Substitutions in a minibinder against an ABM domain protein

The target is an ABM domain-containing protein from Terriglobales, or possibly one domain of it, and the binder has 69 residues. All structures and binding changes described here are a computational model's predictions, not experimental observations.

Target sequence: MFVLHVELKVKTGLQQALENTYREVFVPAISPQPGFQSANLLRPVEDGADYRLTLVFDNQSLQQAWVATDVHQQVWPQVESQCVGFSAIGYNTV

Starting binder: QVEFRTSEDIARYLERVIETEELSDDNRDYLEALIRYLRNGGKLSPETADRIQRAARSGGVEALFRLQA

Computed backbone of the complex, before any changes:
């Protein structure tokens, strides 16, 4: 499987808005995508640390196909706009 | 060629790339996923569609596989 870890630097005061956008917009959009397995949004235990979005797909090519869709372009900016920045690292399971 | 007017135009271009280019298994899987998505009524993002259009005009296929971080 392919696992994408996205570190989200959430704008001060927008944490609840990010969680709402994740549940109400992002999850419904990604859920039917080919090869999608799971998504988790992780709230940090320590104040001021970053959120983490963990995405699992069957393989990296299917995750990149999701990124290529018009649906992704419509929903990802809504997540991104609630952040000052983000970074992503991909992993393959062994 | 190619000016793409429909999703099918893009799908046919991507099939030609699969037929004519030496691709890794991952790159082939990516293009095949795009073709299936397009033929099932899906739409690519404008950014991705533009990238494919530029690759078709230049003949350079490496731009098709630039990672979106």
């Amino acid at each position: 499987m392919f696992v994408l870890h996205v570190e989200l630097k959430v704008k001060t005061g927008l944490q609840q808005a990010l969680e709402n956008t994740y549940r109400e917009v992002f999850v419904p959009a990604i859920s039917p995508q080919p090869g999608f397995q799971s998504a988790n949004l992780l709230r940090p235990v320590e104040d001021g640390a970053d959120y983490r979005l963990t995405l699992v797909f069957d393989n990296q090519s299917l995750q990149q196909a999701w990124v290529a869709t018009d649906v992704h372009q419509q929903v990802w900016p809504q997540v991104e706009s609630q952040c000052v920045g983000f970074s992503a690292i991909g992993y393959n399971t062994v | 060629q190619v000016e793409f007017r429909t999703s099918e135009d893009i799908a046919r271009y991507l099939e030609r790339v699969i037929e004519t280019e030496e691709l890794s298994d991952d790159n082939r899987d990516y293009l095949e996923a795009l073709i299936r998505y397009l033929r099932n009524g899906g739409k690519l993002s404008p950014e991705t569609a533009d990238r494919i259009q530029r690759a078709a005009r230049s003949g350079g296929v490496e731009a098709l596989f630039r990672l979106q971080a």

The starting design lays its second helix along a helical stretch of the target. Binder Y30 rests against target S61, Q64 and A65, L34 against A65 and Y37 against T69, while the backbone of D26 hydrogen-bonds to S61. In the binder's next loop, K43 and S45 pair backbone to backbone with target D70 and A68. Binder L44 and T48 also meet A68.

Each variant is compared with the parent sequence, the best design up to that point. Substitutions are always in the binder.

Variant 1. Binder loop residue S45 hydrogen-bonds to the backbone of target A68 and lies against Q73. Does S45Y enhance predicted binding? Prediction: No, it reduces binding. The variant cannot be placed reliably on the target. Tyrosine probably cannot reproduce serine's short hydrogen bond, and its ring may crowd the paired backbones.

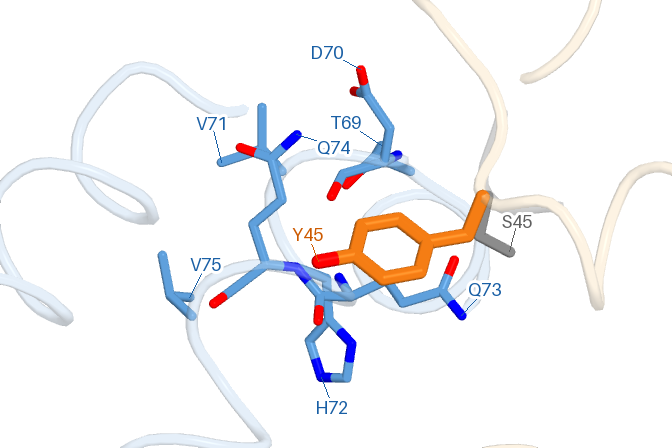
S45Y laid onto the parent's pose near target T69, D70 and Q73, with the old side chain gray, the new one orange and target residues blue. Each close-up shows one of several predicted models, with close polar atoms joined by dashes; only those that persist from model to model count as bonds in the text.

Variant 2. P46, in the binder's third helix, only grazes target Q73. Categorise P46A: is it expected to be affinity-enhancing, affinity-reducing or affinity-neutral? Prediction: Affinity-neutral. Alanine grazes Q73 just as proline does, suggesting that the rigid ring contributes little here. The parent sequence stays.

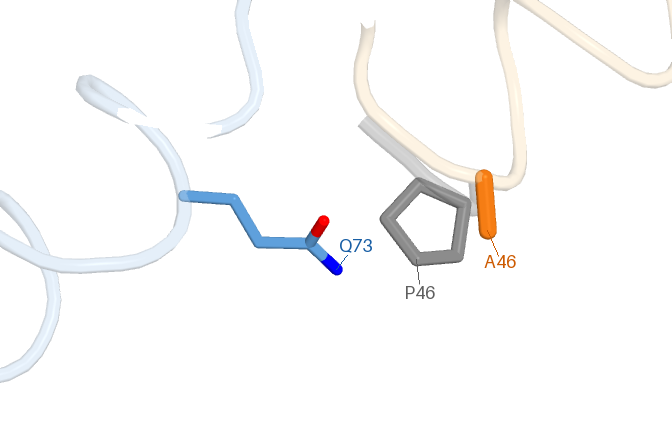
P46A beside target Q73.

Variant 3. L34, in the binder's second helix, sits against target A65. Does L34Y help or hurt predicted binding? Prediction: Hurts. No dependable binding arrangement emerges. A target alanine lets the binder helix approach closely, and the space that fits leucine may be too tight for a long, rigid tyrosine.

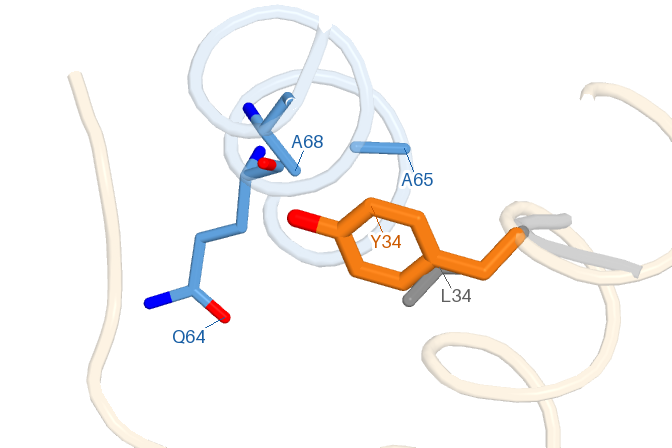
L34Y laid onto the parent's pose near target Q64, A65 and A68.

Variant 4. Binder P46 has only its marginal contact with target Q73. Is P46N an upgrade over the parent sequence for predicted binding? Prediction: No, it's a sideways move, and it is not kept. Asparagine makes no lasting contact with the target. With alanine also tolerated, this position appears peripheral.

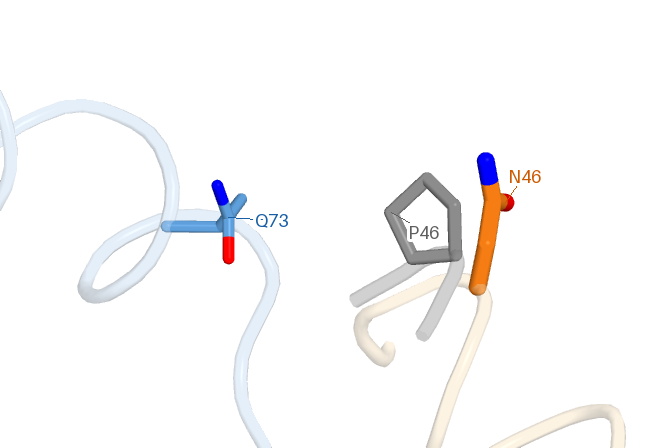
P46N with target Q73.

Variant 5. E47, in the binder's third helix, brushes target Q73. Does E47V enhance modelled binding? Prediction: No, it reduces binding. The variant's position on the target becomes uncertain, which so faint a contact does not explain. A hydrophobic, beta-branched residue may be poorly suited to the start of this helix.

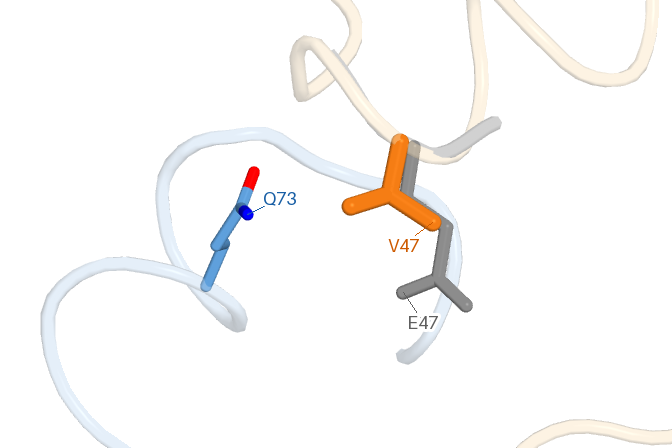
E47V laid onto the parent's pose near target Q73.

Variant 6. In the binder's second helix, Y30 lies against target S61, Q64 and A65, while A33 lightly touches L62 and A65. How would you categorise the expected affinity effect of Y30W with A33I? Prediction: Strongly affinity-reducing. The model finds no trustworthy fit. Both side chains grow and could force the helices apart, but neither can be blamed individually.

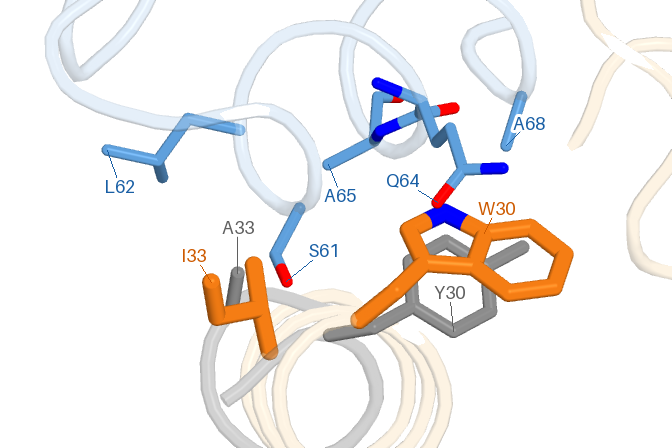
Y30W and A33I near target S61, L62, Q64, A65 and A68.

Variant 7. F4, in a loop near the binder's N-terminus, has no steady contact with the target. Does F4L help or hurt predicted binding? Prediction: Helps, and F4L enters the parent sequence. Leucine makes no steady contact either, so the interface does not explain the gain. An indirect effect through the binder's own fold is possible.

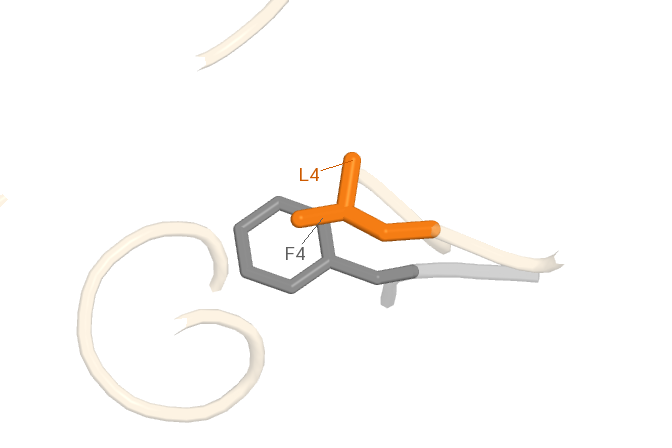
F4L, with no target residue close enough to be drawn.

Variant 8. R36, in the binder's second helix, just reaches P34 in a target loop. Is R36K an upgrade for modelled binding? Prediction: No, it's a downgrade. Lysine loses that contact, although binder Y37 now leans on P34. Since both residues are positive, arginine's longer reach and flat guanidinium group may be what matters.

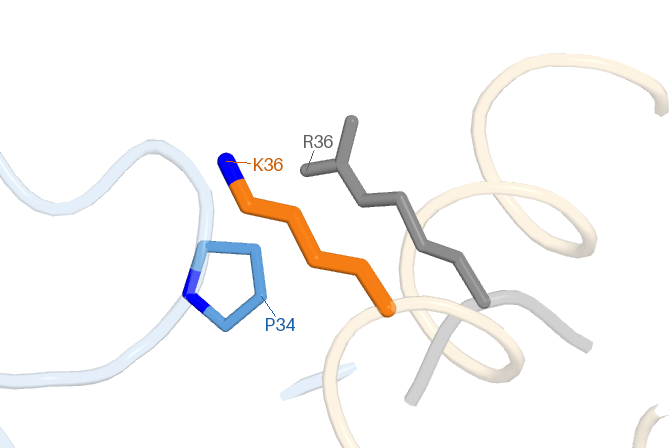
R36K beside target P34.

Variant 9. In the current parent sequence, binder E47 makes no consistent target contact. Does E47D enhance predicted binding? Prediction: No, binding is essentially unaltered, and glutamate stays. Aspartate skims target Q73 and binder S45 gains a hydrogen bond to it, while binder L67 loses contact with target Q64. Taken with E47V, this suggests a preference for an acidic or polar residue, with length less important.

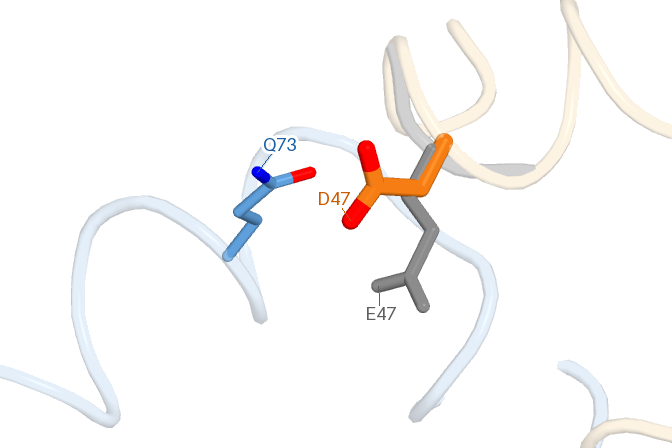
E47D beside target Q73.

Variant 10. Binder A33 faces target L62 and A65, touching them only lightly. Into which affinity category is A33R expected to fall? Prediction: Strongly affinity-reducing. The binder no longer settles into a credible position. This single substitution shows that position 33 is sensitive in its own right. Alanine's light contact probably reflects a narrow gap, with no room for a long, charged side chain.

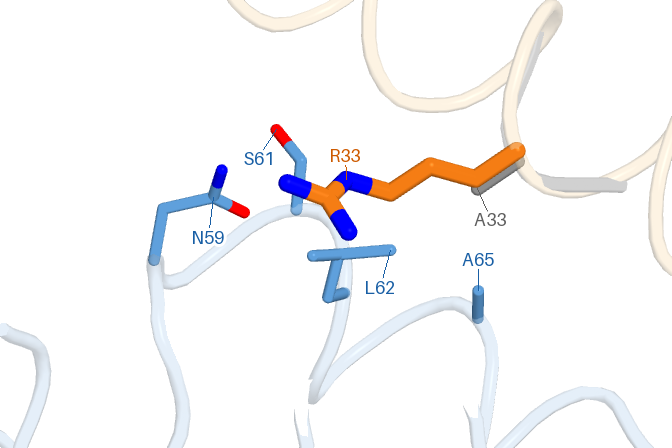
A33R laid onto the parent's pose near target N59, S61, L62 and A65.

Variant 11. The ring of binder Y30 covers target Q64 and A65. Does Y30H help or hurt modelled binding? Prediction: Hurts, by a large margin. No reliable complex is obtained. Histidine is aromatic but smaller and more polar, so it probably cannot replace the hydrophobic face of a six-membered ring.

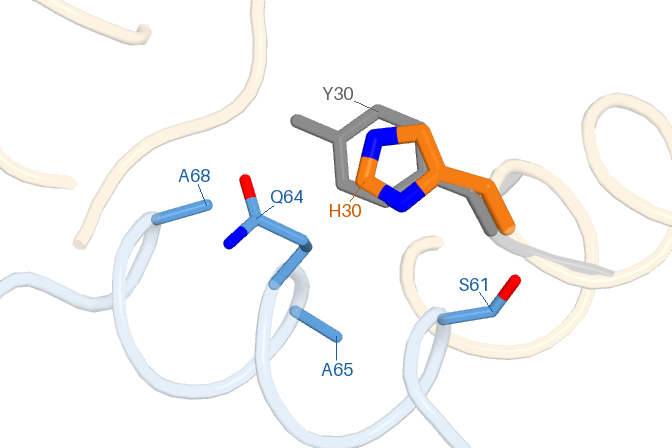
Y30H laid onto the parent's pose near target S61, Q64, A65 and A68.

Variant 12. Binder A33 grazes target L62 and A65, and its neighbour L34 presses on A65. Is A33K with L34E an upgrade for predicted binding? Prediction: No, it's a large downgrade. The model cannot dock the variant with any certainty. Burying two charges against a nonpolar patch is likely to be costly, though their separate effects are unknown.

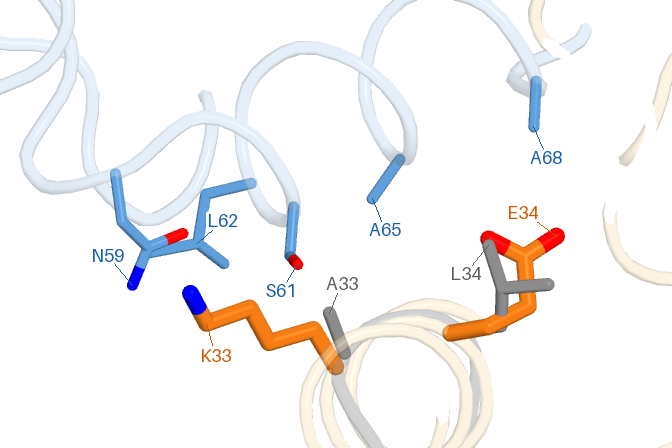
A33K and L34E laid onto the parent's pose near target S61, L62, A65 and A68.

Variant 13. Y37, in the binder's second helix, rests on target loop residue T69. Does Y37I enhance modelled binding? Prediction: Yes, it enhances binding greatly, and Y37I joins F4L in the parent sequence. Isoleucine keeps T69 and adds target P34 and A65, while binder R36 now sits firmly against P34. A compact, branched hydrophobe seems to nestle between the target's helix and loops better than a long, flat ring.

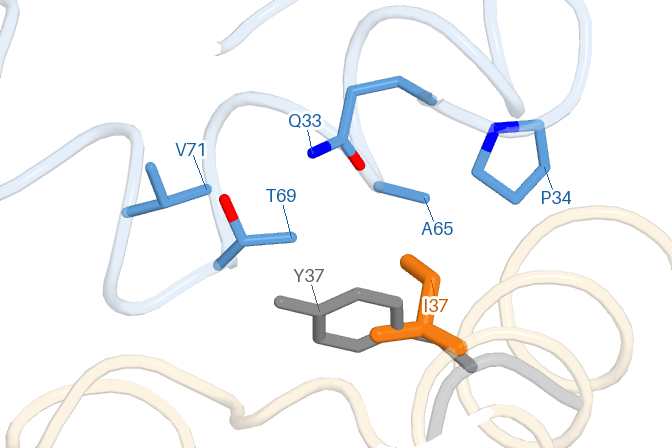
Y37I among target Q33, P34, A65, T69 and V71.

Variant 14. In the binder's second helix, the backbone of D26 hydrogen-bonds to target S61, and A33 brushes L62 and A65. Categorise D26L with A33F by expected affinity. Prediction: Strongly affinity-reducing. The variant has no well-defined placement. D26L is not tested alone, so its role is unclear. However, every variant that enlarges position 33 fares much worse, whether the residue is charged or hydrophobic, which points to crowding.

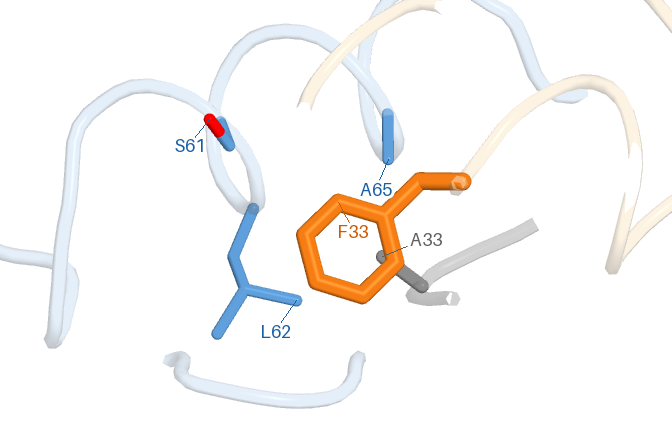
A33F near target S61, L62 and A65.

Variant 15. Binder loop residue L44 now makes only glancing contact with target A68, T69 and D70. Does L44I help or hurt predicted binding? Prediction: Hurts, substantially. Isoleucine keeps the same faint contacts, but binder I37 loses its contact with target P34. Branching next to the backbone may disturb the loop and the helix beside it, although the contacts only partly explain so large a drop.

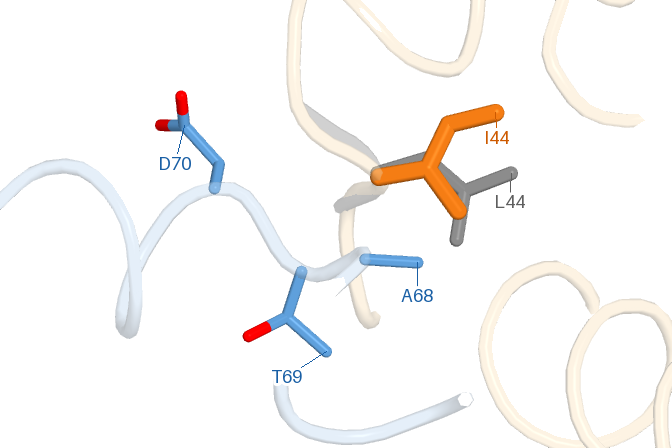
L44I beside target A68, T69 and D70.

Variant 16. Binder Y30 lies on target Q64 and A65, and L44 skims A68, T69 and D70. Is Y30F with L44F an upgrade for modelled binding? Prediction: Yes, it's an upgrade, and both substitutions are carried forward. F30 rests on Q64 and hydrogen-bonds through its backbone to S61, while F44 settles against A68. Binder A33 now fits against target S61 and L62, and R36 reaches L62. In exchange, binder D26 loses its hydrogen bond to S61, S45 loses one of its bonds to A68, and L67 leaves Q64. The two nonpolar rings may seat the helix more snugly, but the credit cannot be divided between them.

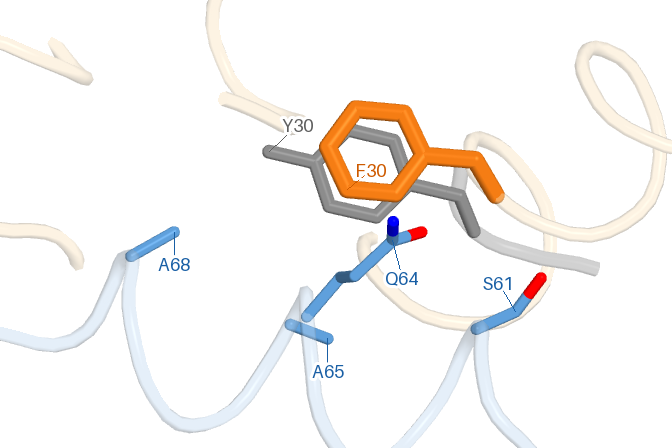
Y30F near target S61, Q64, A65 and A68.

Variant 17. T48, in the binder's third helix, touches target A68 and hydrogen-bonds to its backbone. Does T48A enhance predicted binding? Prediction: No, binding is about the same, and threonine stays. Alanine keeps the contact with A68 without the hydrogen bond, suggesting that the hydroxyl adds little.

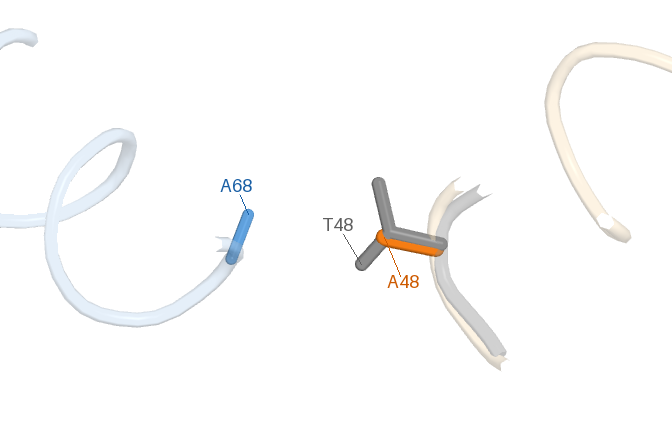
T48A beside target A68.

The best design overall is variant 16, carrying F4L, Y30F, Y37I and L44F. It has a confidently modelled interface and is predicted to bind far better than the starting design.

Final binder: QVELRTSEDIARYLERVIETEELSDDNRDFLEALIRILRNGGKFSPETADRIQRAARSGGVEALFRLQA

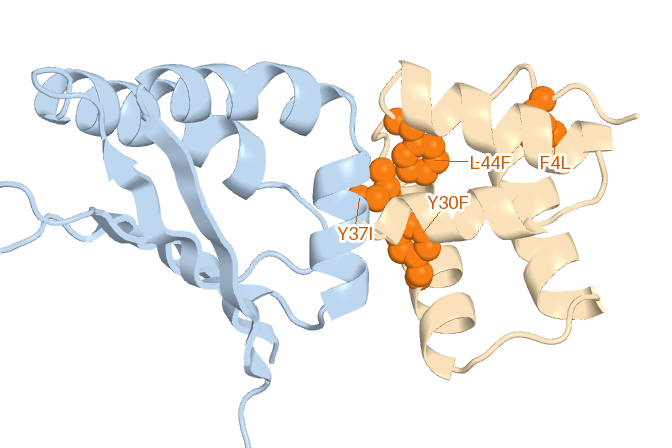
The whole final complex, with the target pale blue, the binder pale orange and the side chains that differ from the start as orange spheres.

What the predictions favor against this target is a close, largely nonpolar fit along its helix from S61 to A68, extending to P34 and T69. On the binder's second helix, that means a six-membered aromatic ring at position 30 against target Q64, alanine at 33 facing S61 and L62, and leucine at 34 on A65. Isoleucine at 37, which gives the largest predicted gain, bridges target P34, A65 and T69. Arginine is preferred to lysine at 36, and binder N40 adds a hydrogen bond to the backbone of target P32.

In the binder loop, the favored design keeps K43 and S45 paired with the backbones of target D70 and A68. Phenylalanine suits position 44, at least together with F30. Leucine is favored at 4 for reasons the contacts do not reveal. Positions 46 and 48 tolerate the small residues tried, and 47 accepts either acid.

The predictions argue against anything bulkier than alanine at 33, histidine at 30, tyrosine at 34 or 45, isoleucine at 44 and valine at 47. Tryptophan at 30, glutamate at 34 and leucine at 26 remain uncertain, because each appears only alongside an enlarged residue 33.